Substitutions in a nanobody designed against a probable F420-dependent enzyme

The target was a probable F420-dependent enzyme of the PPOX class, from Actinomycetes. Its site spanned strands, helices and loops and presented both aromatic and charged side chains.

Target sequence: MLSPDVRALFEGPNYAHVATVGPDGSPHSVPLWVGVEGDRIAFLTGPGSRKARNLARDPRVALSITAHDNPFTMATVRGTVELLDGEAAWEIIDRISRKYTGEPYPRGEERVVFLVEPAHALAVNFG

Starting nanobody: EVQLVESGGGVVQPGGSLRLSCAASGFDLEMYDMHWVRQAPGKGPEWVSSIIGDDGPKLYADSVKGRFTISRDNSKNTLYLQMNSLRPEDTALYYCARTPLSPVKIEEILGRIDYSSQGTLVTVSS

Co-folded model of the target and the binder:
Amino acid sequence: MLSPDVRALFEGPNYAHVATVGPDGSPHSVPLWVGVEGDRIAFLTGPGSRKARNLARDPRVALSITAHDNPFTMATVRGTVELLDGEAAWEIIDRISRKYTGEPYPRGEERVVFLVEPAHALAVNFG
Amino acid sequence: EVQLVESGGGVVQPGGSLRLSCAASGFDLEMYDMHWVRQAPGKGPEWVSSIIGDDGPKLYADSVKGRFTISRDNSKNTLYLQMNSLRPEDTALYYCARTPLSPVKIEEILGRIDYSSQGTLVTVSS
């Protein structure tokens, strides 16, 4: 389960950095939009992206997130992903988009959702 | 040194197409939100399009939806704007810009730009 502090960071309009493992074991980390779906963290990407290819091969993921208005409030999560596509994924994508822009996500490109099952989650405030 | 250098502008007839390029150096495009902004003669700057983080959401102003496509090639560290079905009102100086990662409010993007290119002129006329 996500503690309230971890949940608040992922529910807020903060960017997360997602880390995935490449085929040679090397890390790849990029920033993206996130959301919360029940007790899982969601993010979206193109199905051919580097992160999507990495996760298809090795579902382990790490996320770090910092409050956009307070760099001393942050969380980290480690876990594994489940892929979701189709209409259910697009409902999640639209919720994420509305959180960051107030509008549904534009159509025209294929998108999938990864749902992160948290194994470890920690929020801290150094302030 | 952070630099953004754009190219691809020119004169085109209504209904035509142009592809703008913006080469970045001194930073990786995938680590920032990237934007196209235009400024028509005698007007203030207008946000056109954004690409959020790595392969994230692509956003467009209502005036260009369905006609313009933003894209990025990380291997070349280059941002693109494909402009189709151009209209005389698209005539403007176009420049690319970056913002630090932050919640996206369209009306705030212009005030949060930390680096931008000088701009390339696009003229749409008969």
């Amino acid at each position: 389960m996500l503690s309230p502090d971890v949940r608040a960071l992922f529910e807020g309009p903060n960017y997360a950095h997602v880390a995935t493992v490449g085929p040679d074991g090397s890390p790849h980390s990029v920033p993206l939009w996130v959301g919360v779906e029940g007790d899982r963290i969601a993010f979206l990407t193109g199905p051919g992206s580097r992160k999507a290819r990495n996760l298809a091969r090795d579902p382990r993921v790490a996320l770090s997130i910092t409050a956009h208005d307070n760099p001393f409030t942050m969380a980290t999560v480690r876990g594994t992903v489940e892929l979701l596509d189709g209409e259910a994924a697009w409902e999640i994508i639209d919720r994420i988009s509305r959180k960051y822009t107030g509008e549904p996500y534009p159509r025209g490109e294929e998108r999938v959702v990864f749902l992160v099952e948290p194994a470890h989650a920690l929020a801290v405030n150094f302030g | 040194e952070v630099q953004l250098v754009e190219s691809g502008g020119g004169v085109v007839q209504p209904g035509g197409s142009l592809r703008l390029s913006c080469a970045a150096s001194g930073f990786d495009l995938e680590m920032y939100d990237m934007h196209w902004v235009r400024q028509a003669p005698g007007k203030g700057p207008e946000w056109v399009s954004s690409i959020i983080g790595d392969d994230g959401p692509k956003l467009y102003a209502d005036s260009v939806k369905g006609r313009f496509t933003i894209s990025r090639d990380n291997s070349k560290n280059t941002l693109y704007l494909q402009m189709n079905s151009l209209r005389p009102e698209d005539t403007a100086l176009y420049y690319c810009a970056r913002t630090p990662l932050s919640p996206v409010k369209i009306e705030e993007i212009l005030g949060r730009i930390d680096y931008s290119s000088q701009g390339t002129l696009v003229t749409v006329s008969s």

All structures and binding outcomes were computed, not measured. Residues were numbered sequentially along each chain, without an antibody numbering scheme. Each mutant was made from the baseline, the best design up to that point, and compared with it.

The first mutant changed proline 57 to tryptophan and serine 102 to methionine. The proline had rested against target Trp33 and Tyr105, and the serine's backbone had hydrogen-bonded to target Tyr15. The mutant ranked far worse. It could not be placed reliably on the target; added bulk at either position may have been responsible.

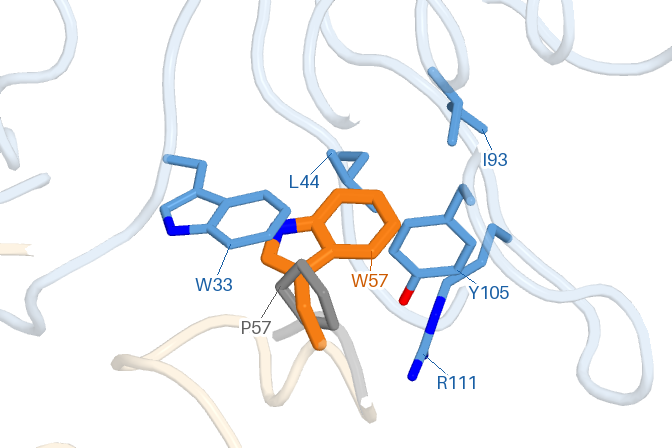
Proline 57 to tryptophan, overlaid on the earlier pose, with the old side chain gray, the new one orange and target residues including Trp33 and Tyr105 blue. Dashes in these pictures mark polar contacts in a single prediction; only those that persist from model to model count as bonds in the text.

Leucine 101 to aspartate replaced a side chain lying against target Tyr15 and Pro31. Binding was predicted to be much weaker. No dependable pose emerged, plausibly because a charge was costly to bury against these rings.

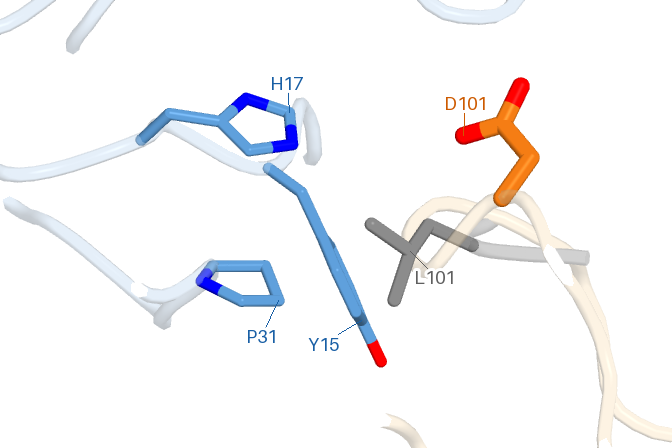
Leucine 101 to aspartate, with target Tyr15, His17 and Pro31.

Glutamate 30 to aspartate was paired with leucine 59 to isoleucine. The glutamate had contacted target Val30, while the leucine had grazed target Thr101. The pair came out behind in the prediction. Its binding geometry was uncertain, leaving the cause unexplained.

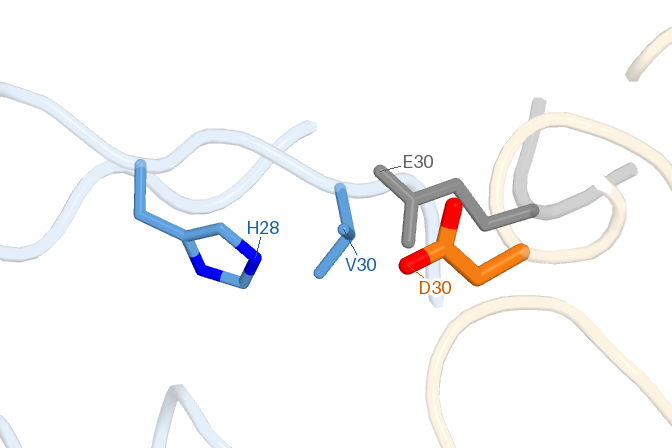
Glutamate 30 to aspartate, with target His28 and Val30.

Proline 57 to phenylalanine came with valine 104 to methionine. The proline had sat against target Trp33 and Tyr105, and the valine had brushed target Tyr15, Trp33, Tyr100 and Thr101. This mutant ranked far worse. No reliable complex was obtained, and either larger side chain could have crowded the interface.

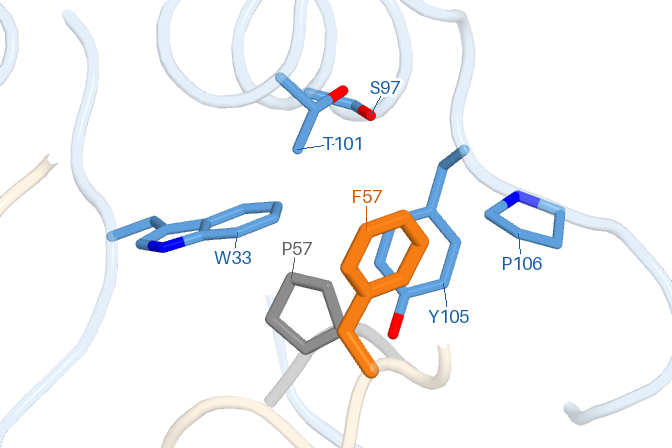
Proline 57 to phenylalanine, with target Trp33, Tyr105 and Pro106.

Proline 57 to valine altered the same contact with target Trp33 and Tyr105, this time alone. It was predicted to impair binding severely, and the pose was again unresolved. Since even a small nonpolar replacement was costly, proline's ring shape or backbone restraint probably mattered.

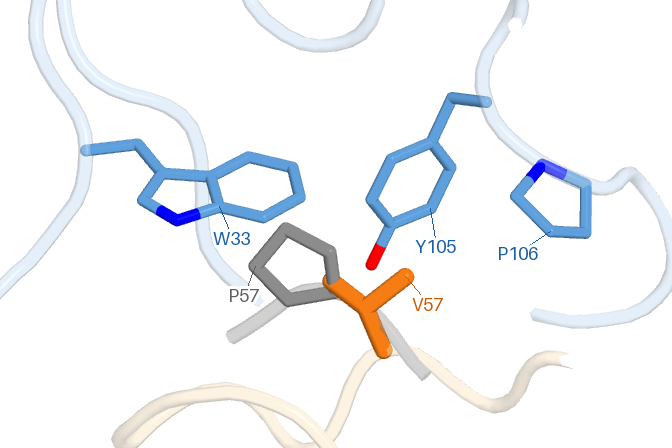
Proline 57 to valine, with target Trp33, Tyr105 and Pro106.

Isoleucine 52 to valine accompanied proline 103 to threonine. The isoleucine had touched target Tyr15 and Trp33, and the proline target Pro13 and His68. The mutant ranked about level with the baseline and was not kept. Valine preserved both contacts, while threonine stayed against target Pro13 and hydrogen-bonded to its backbone, perhaps offsetting the lost histidine contact.

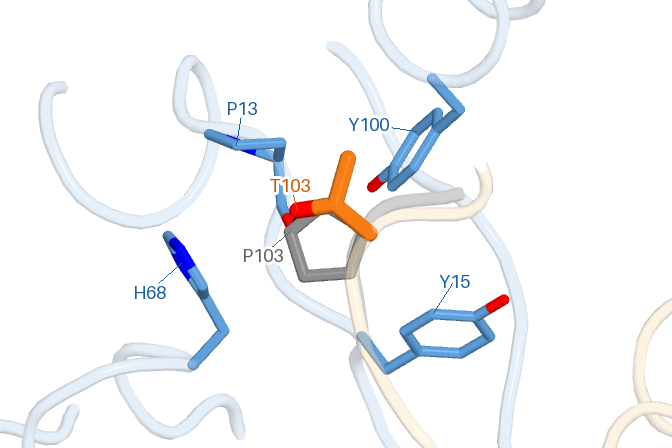
Proline 103 to threonine, with target Pro13 and His68.

Aspartate 54 to glutamate was combined with lysine 105 to arginine. The aspartate had touched target Val30 and formed a salt bridge with target Lys51; the lysine had no consistent partner. The mutant was predicted to bind more tightly and became the baseline. Glutamate kept the bridge, and arginine made no lasting contact. Binder Asp55 shifted its salt bridge from target Arg111 to Lys51 and settled against target Thr45, suggesting that its longer neighbour had repositioned the loop.

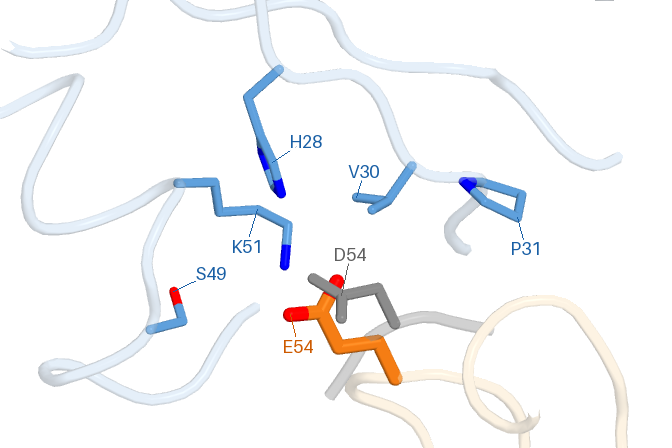
Aspartate 54 to glutamate, with target Val30 and Lys51.

Isoleucine 52 to asparagine and leucine 59 to tyrosine changed residues that had, respectively, leaned on target Trp33 and skimmed target Pro106. The result fell far behind in the prediction. With no trustworthy pose, lost nonpolar packing and the tyrosine's bulk were both possible causes.

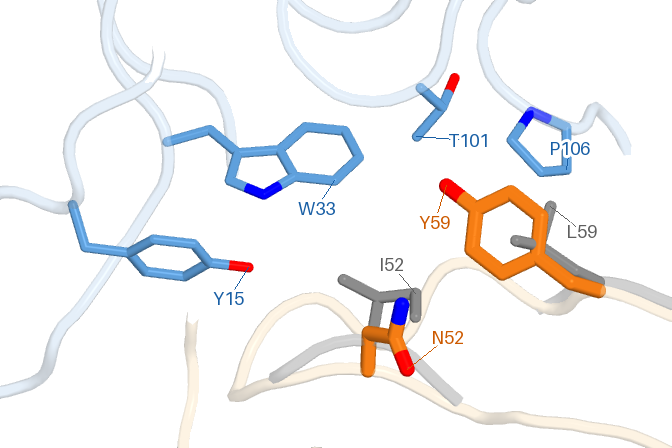
Leucine 59 to tyrosine and isoleucine 52 to asparagine, with target Trp33 and Pro106.

Glutamate 54 to aspartate shortened the partner of target Lys51 again. It ranked worse. Aspartate retained the bridge and added contacts, but binder Asp55 lost its own bridge to that lysine and its packing against target Thr45. This isolated reversal suggested that glutamate helped through the placement of its neighbour.

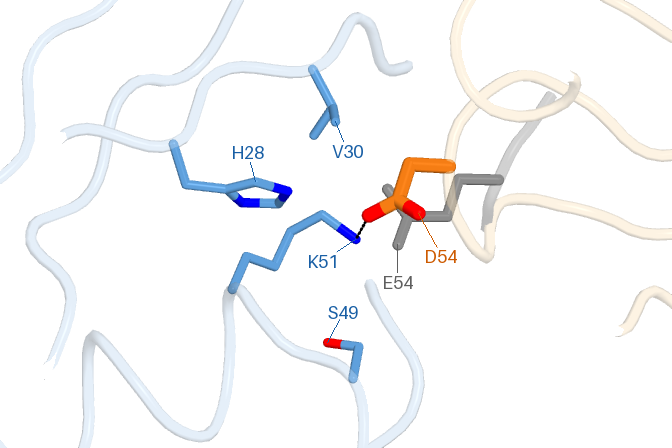
Glutamate 54 to aspartate, with target Val30, Ser49 and Lys51.

Leucine 101 to valine was made with serine 102 to methionine. The leucine had contacted target Tyr15 and Pro31, and the serine by now only grazed that tyrosine. Predicted binding was much weaker. Both replacements kept these contacts, but binder Asp55 and Gly56 lost backbone hydrogen bonds to target Tyr105. The contacts did not clearly explain so large a drop.

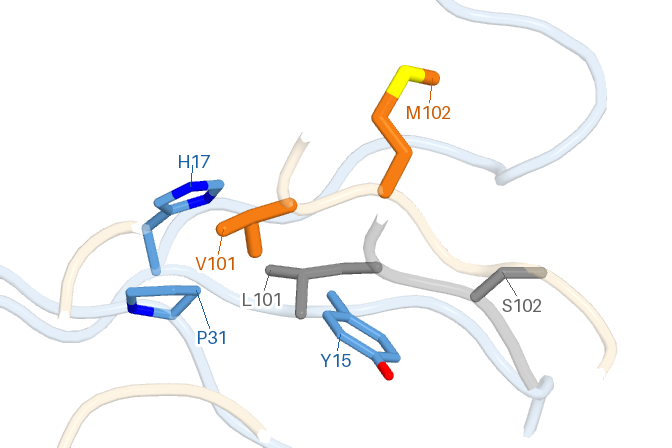
Leucine 101 to valine and serine 102 to methionine, with target Tyr15 and Pro31.

Glutamate 54 to aspartate, at the bridge to target Lys51, was next joined by glutamate 108 to aspartate, at a position without stable target contact. The mutant came out behind in the prediction. Binder Asp54 gained backbone hydrogen bonds, yet the adjacent Asp55 again lost its bridge to target Lys51, consistent with the single reversal.

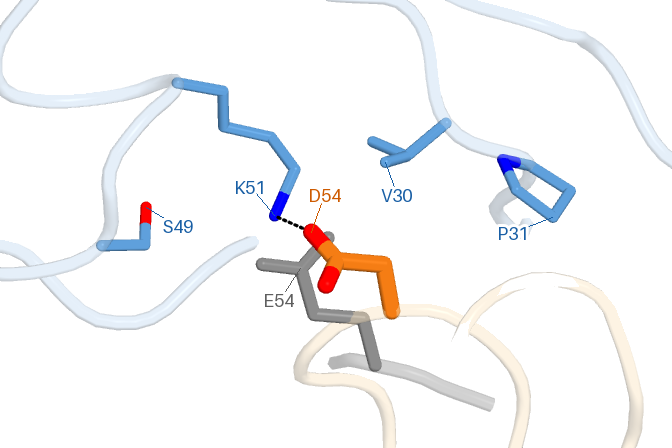
Glutamate 54 to aspartate, with target Val30, Pro31 and Lys51.

Glutamate 54 to glutamine came with glycine 56 to asparagine. The glutamate had paired with target Lys51, and the glycine's backbone had hydrogen-bonded to target Tyr105. The mutant ranked far worse. Both interactions disappeared, although glutamine met target Val30 and Pro31 and asparagine met target Trp33. Losing either the charge or glycine's flexibility could have contributed.

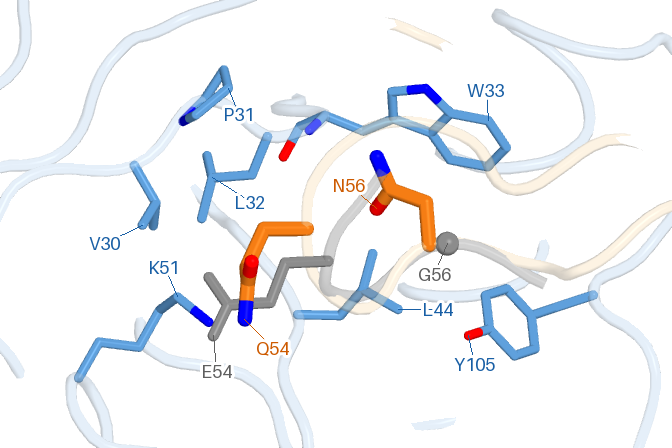
Glutamate 54 to glutamine and glycine 56 to asparagine, with target Trp33, Lys51 and Tyr105.

Aspartate 55 to serine was paired with serine 102 to arginine. The aspartate had engaged target Thr45 and Lys51 and, through its backbone, target Tyr105 and Arg111; the serine had brushed target Tyr15. The pair was predicted to impair binding. The new serine hydrogen-bonded to the backbone of target Leu44 but could not form a salt bridge, while arginine added bulk without new contacts. Either might have explained the decline.

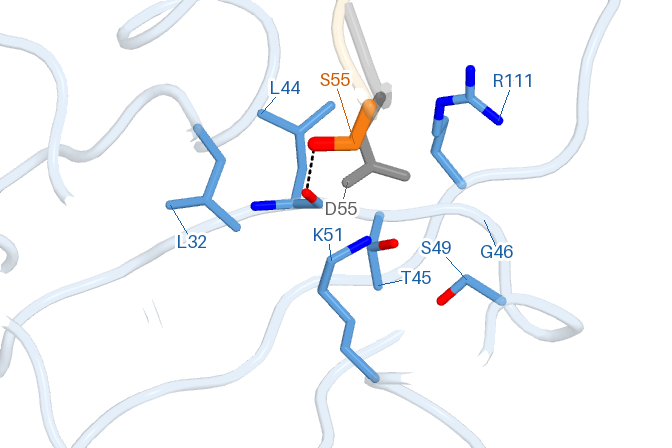
Aspartate 55 to serine, with target Leu44, Thr45 and Lys51.

Serine 102 to glycine removed a side chain at the edge of target Tyr15. This mutant ranked better and was carried forward. Its contacts were unchanged and offered no explanation, though glycine may have eased the loop's conformation.

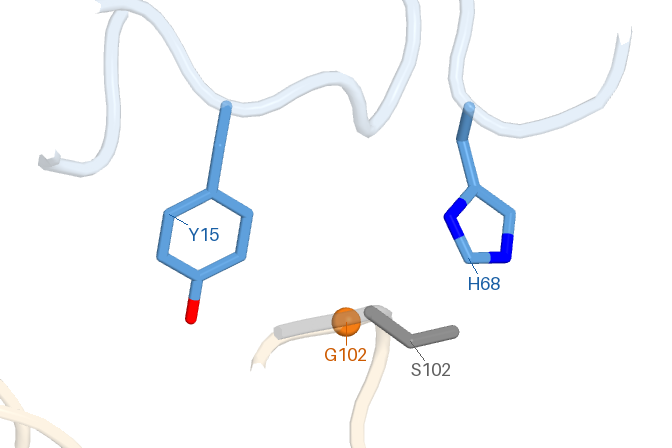
Serine 102 to glycine, with target Tyr15 and His68.

Isoleucine 52 to methionine and glycine 102 to lysine altered the residues resting on target Trp33 and skirting target Tyr15, respectively. The mutant was predicted to bind more weakly. Both contacts persisted and others appeared, so the cause was unclear, although giving up the glycine was a plausible cost.

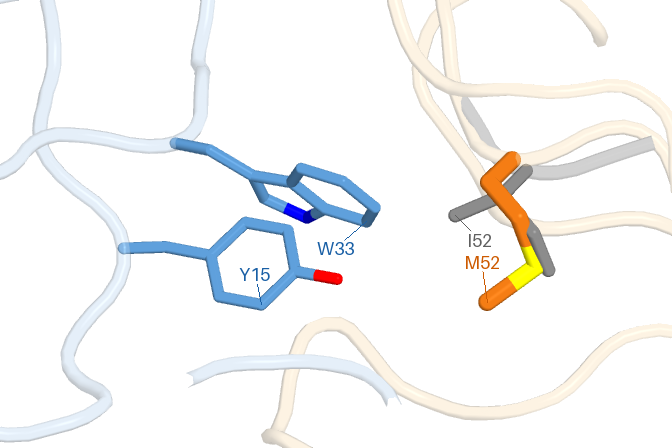
Isoleucine 52 to methionine, with target Tyr15 and Trp33.

Glutamate 54 to histidine replaced an acid paired with target Lys51. It ranked worse. Histidine touched target Val30 and hydrogen-bonded to the lysine, probably a poor exchange for a salt bridge.

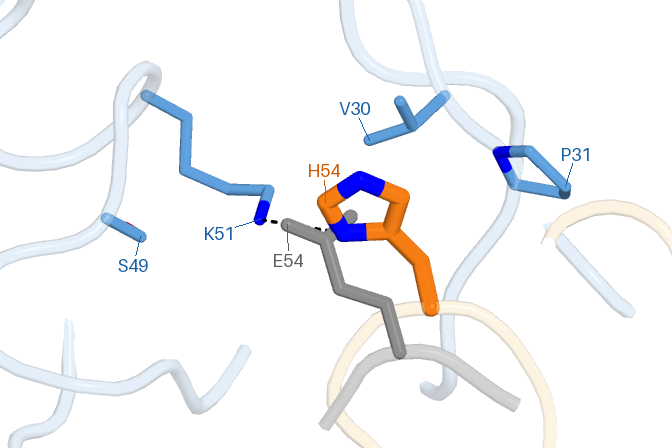
Glutamate 54 to histidine, with target Val30 and Lys51.

Leucine 101 to proline was combined with isoleucine 106 to arginine. The leucine had lain against target Tyr15 and Pro31, whereas the isoleucine had no regular partner. The mutant came out ahead in the prediction and became the baseline. Proline kept the tyrosine contact, arginine formed a salt bridge with target Glu103, and binder Asp33 regained a hydrogen bond to target Tyr15. The new charge pair, a stiffer loop or both may have helped.

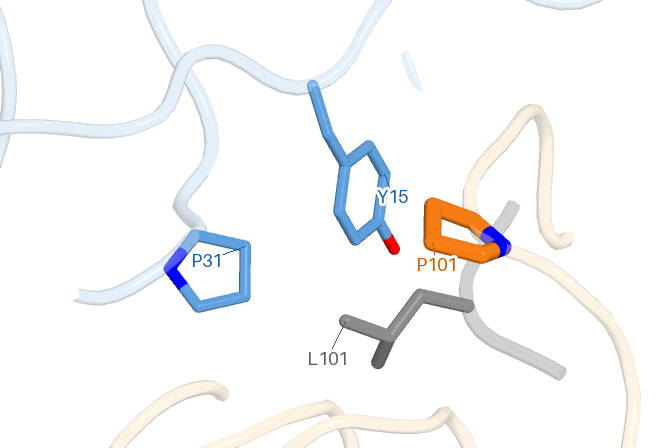
Leucine 101 to proline, with target Tyr15 and Pro31.

Arginine 105 to lysine was made with arginine 106 to valine. In this baseline, the former arginine had hydrogen-bonded to the backbone of target Lys99 and touched target Thr101, and the latter had paired with target Glu103. The mutant ranked far worse. Lysine merely grazed target Tyr100 and valine found no stable partner, so the lost arginine contacts were a likely cause, though their shares could not be separated.

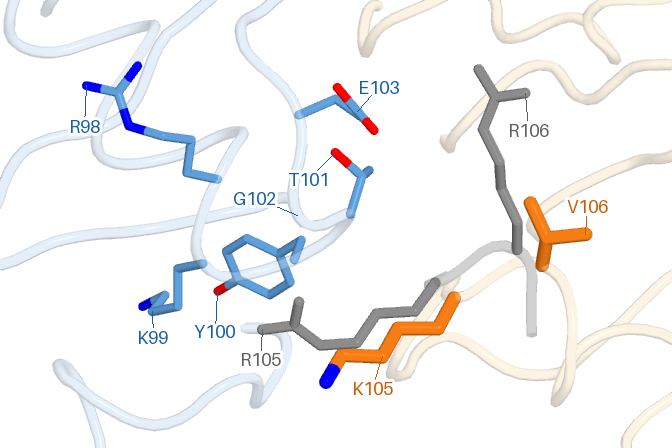
Arginine 105 to lysine and arginine 106 to valine, with target Lys99, Thr101 and Glu103.

The best design therefore carried Glu54, Pro101, Gly102, Arg105 and Arg106. It ranked far better than the start, and its interface was predicted with moderate confidence.

Final nanobody: EVQLVESGGGVVQPGGSLRLSCAASGFDLEMYDMHWVRQAPGKGPEWVSSIIGEDGPKLYADSVKGRFTISRDNSKNTLYLQMNSLRPEDTALYYCARTPPGPVRREEILGRIDYSSQGTLVTVSS

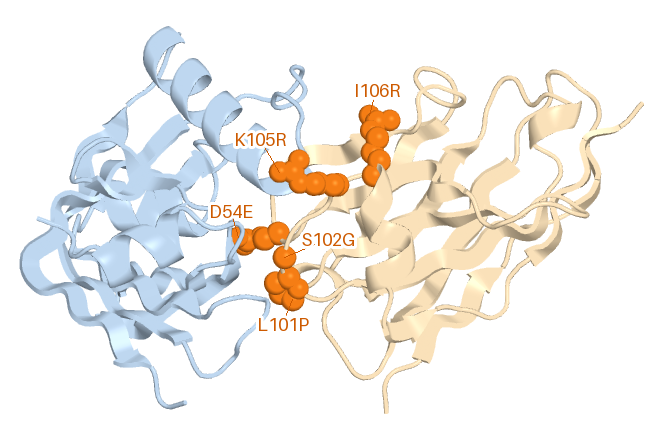
The final complex, with the target pale blue, the binder pale orange and side chains that differ from the start as orange spheres.

Overall, the predictions favored an acidic pair on the binder, Glu54 and Asp55, facing target Lys51, with the aspartate also bonding to target Thr45 and Gly46. They favored compact nonpolar side chains against the target's aromatic rings: proline at binder position 57 against Trp33 and Tyr105, isoleucine or perhaps valine at 52 against Trp33, and proline or leucine at 101 against Tyr15. Glycine was preferred at binder position 102, and arginines at 105 and 106, never tested singly, reached the backbone of target Lys99 and the carboxylate of target Glu103. The predictions disfavored replacing binder Pro57, shortening or neutralizing its Glu54, and placing aspartate at 101. On the less direct evidence of paired substitutions, they also disfavored long side chains at 102, asparagine at 52 or 56, and loss of the acid at 55.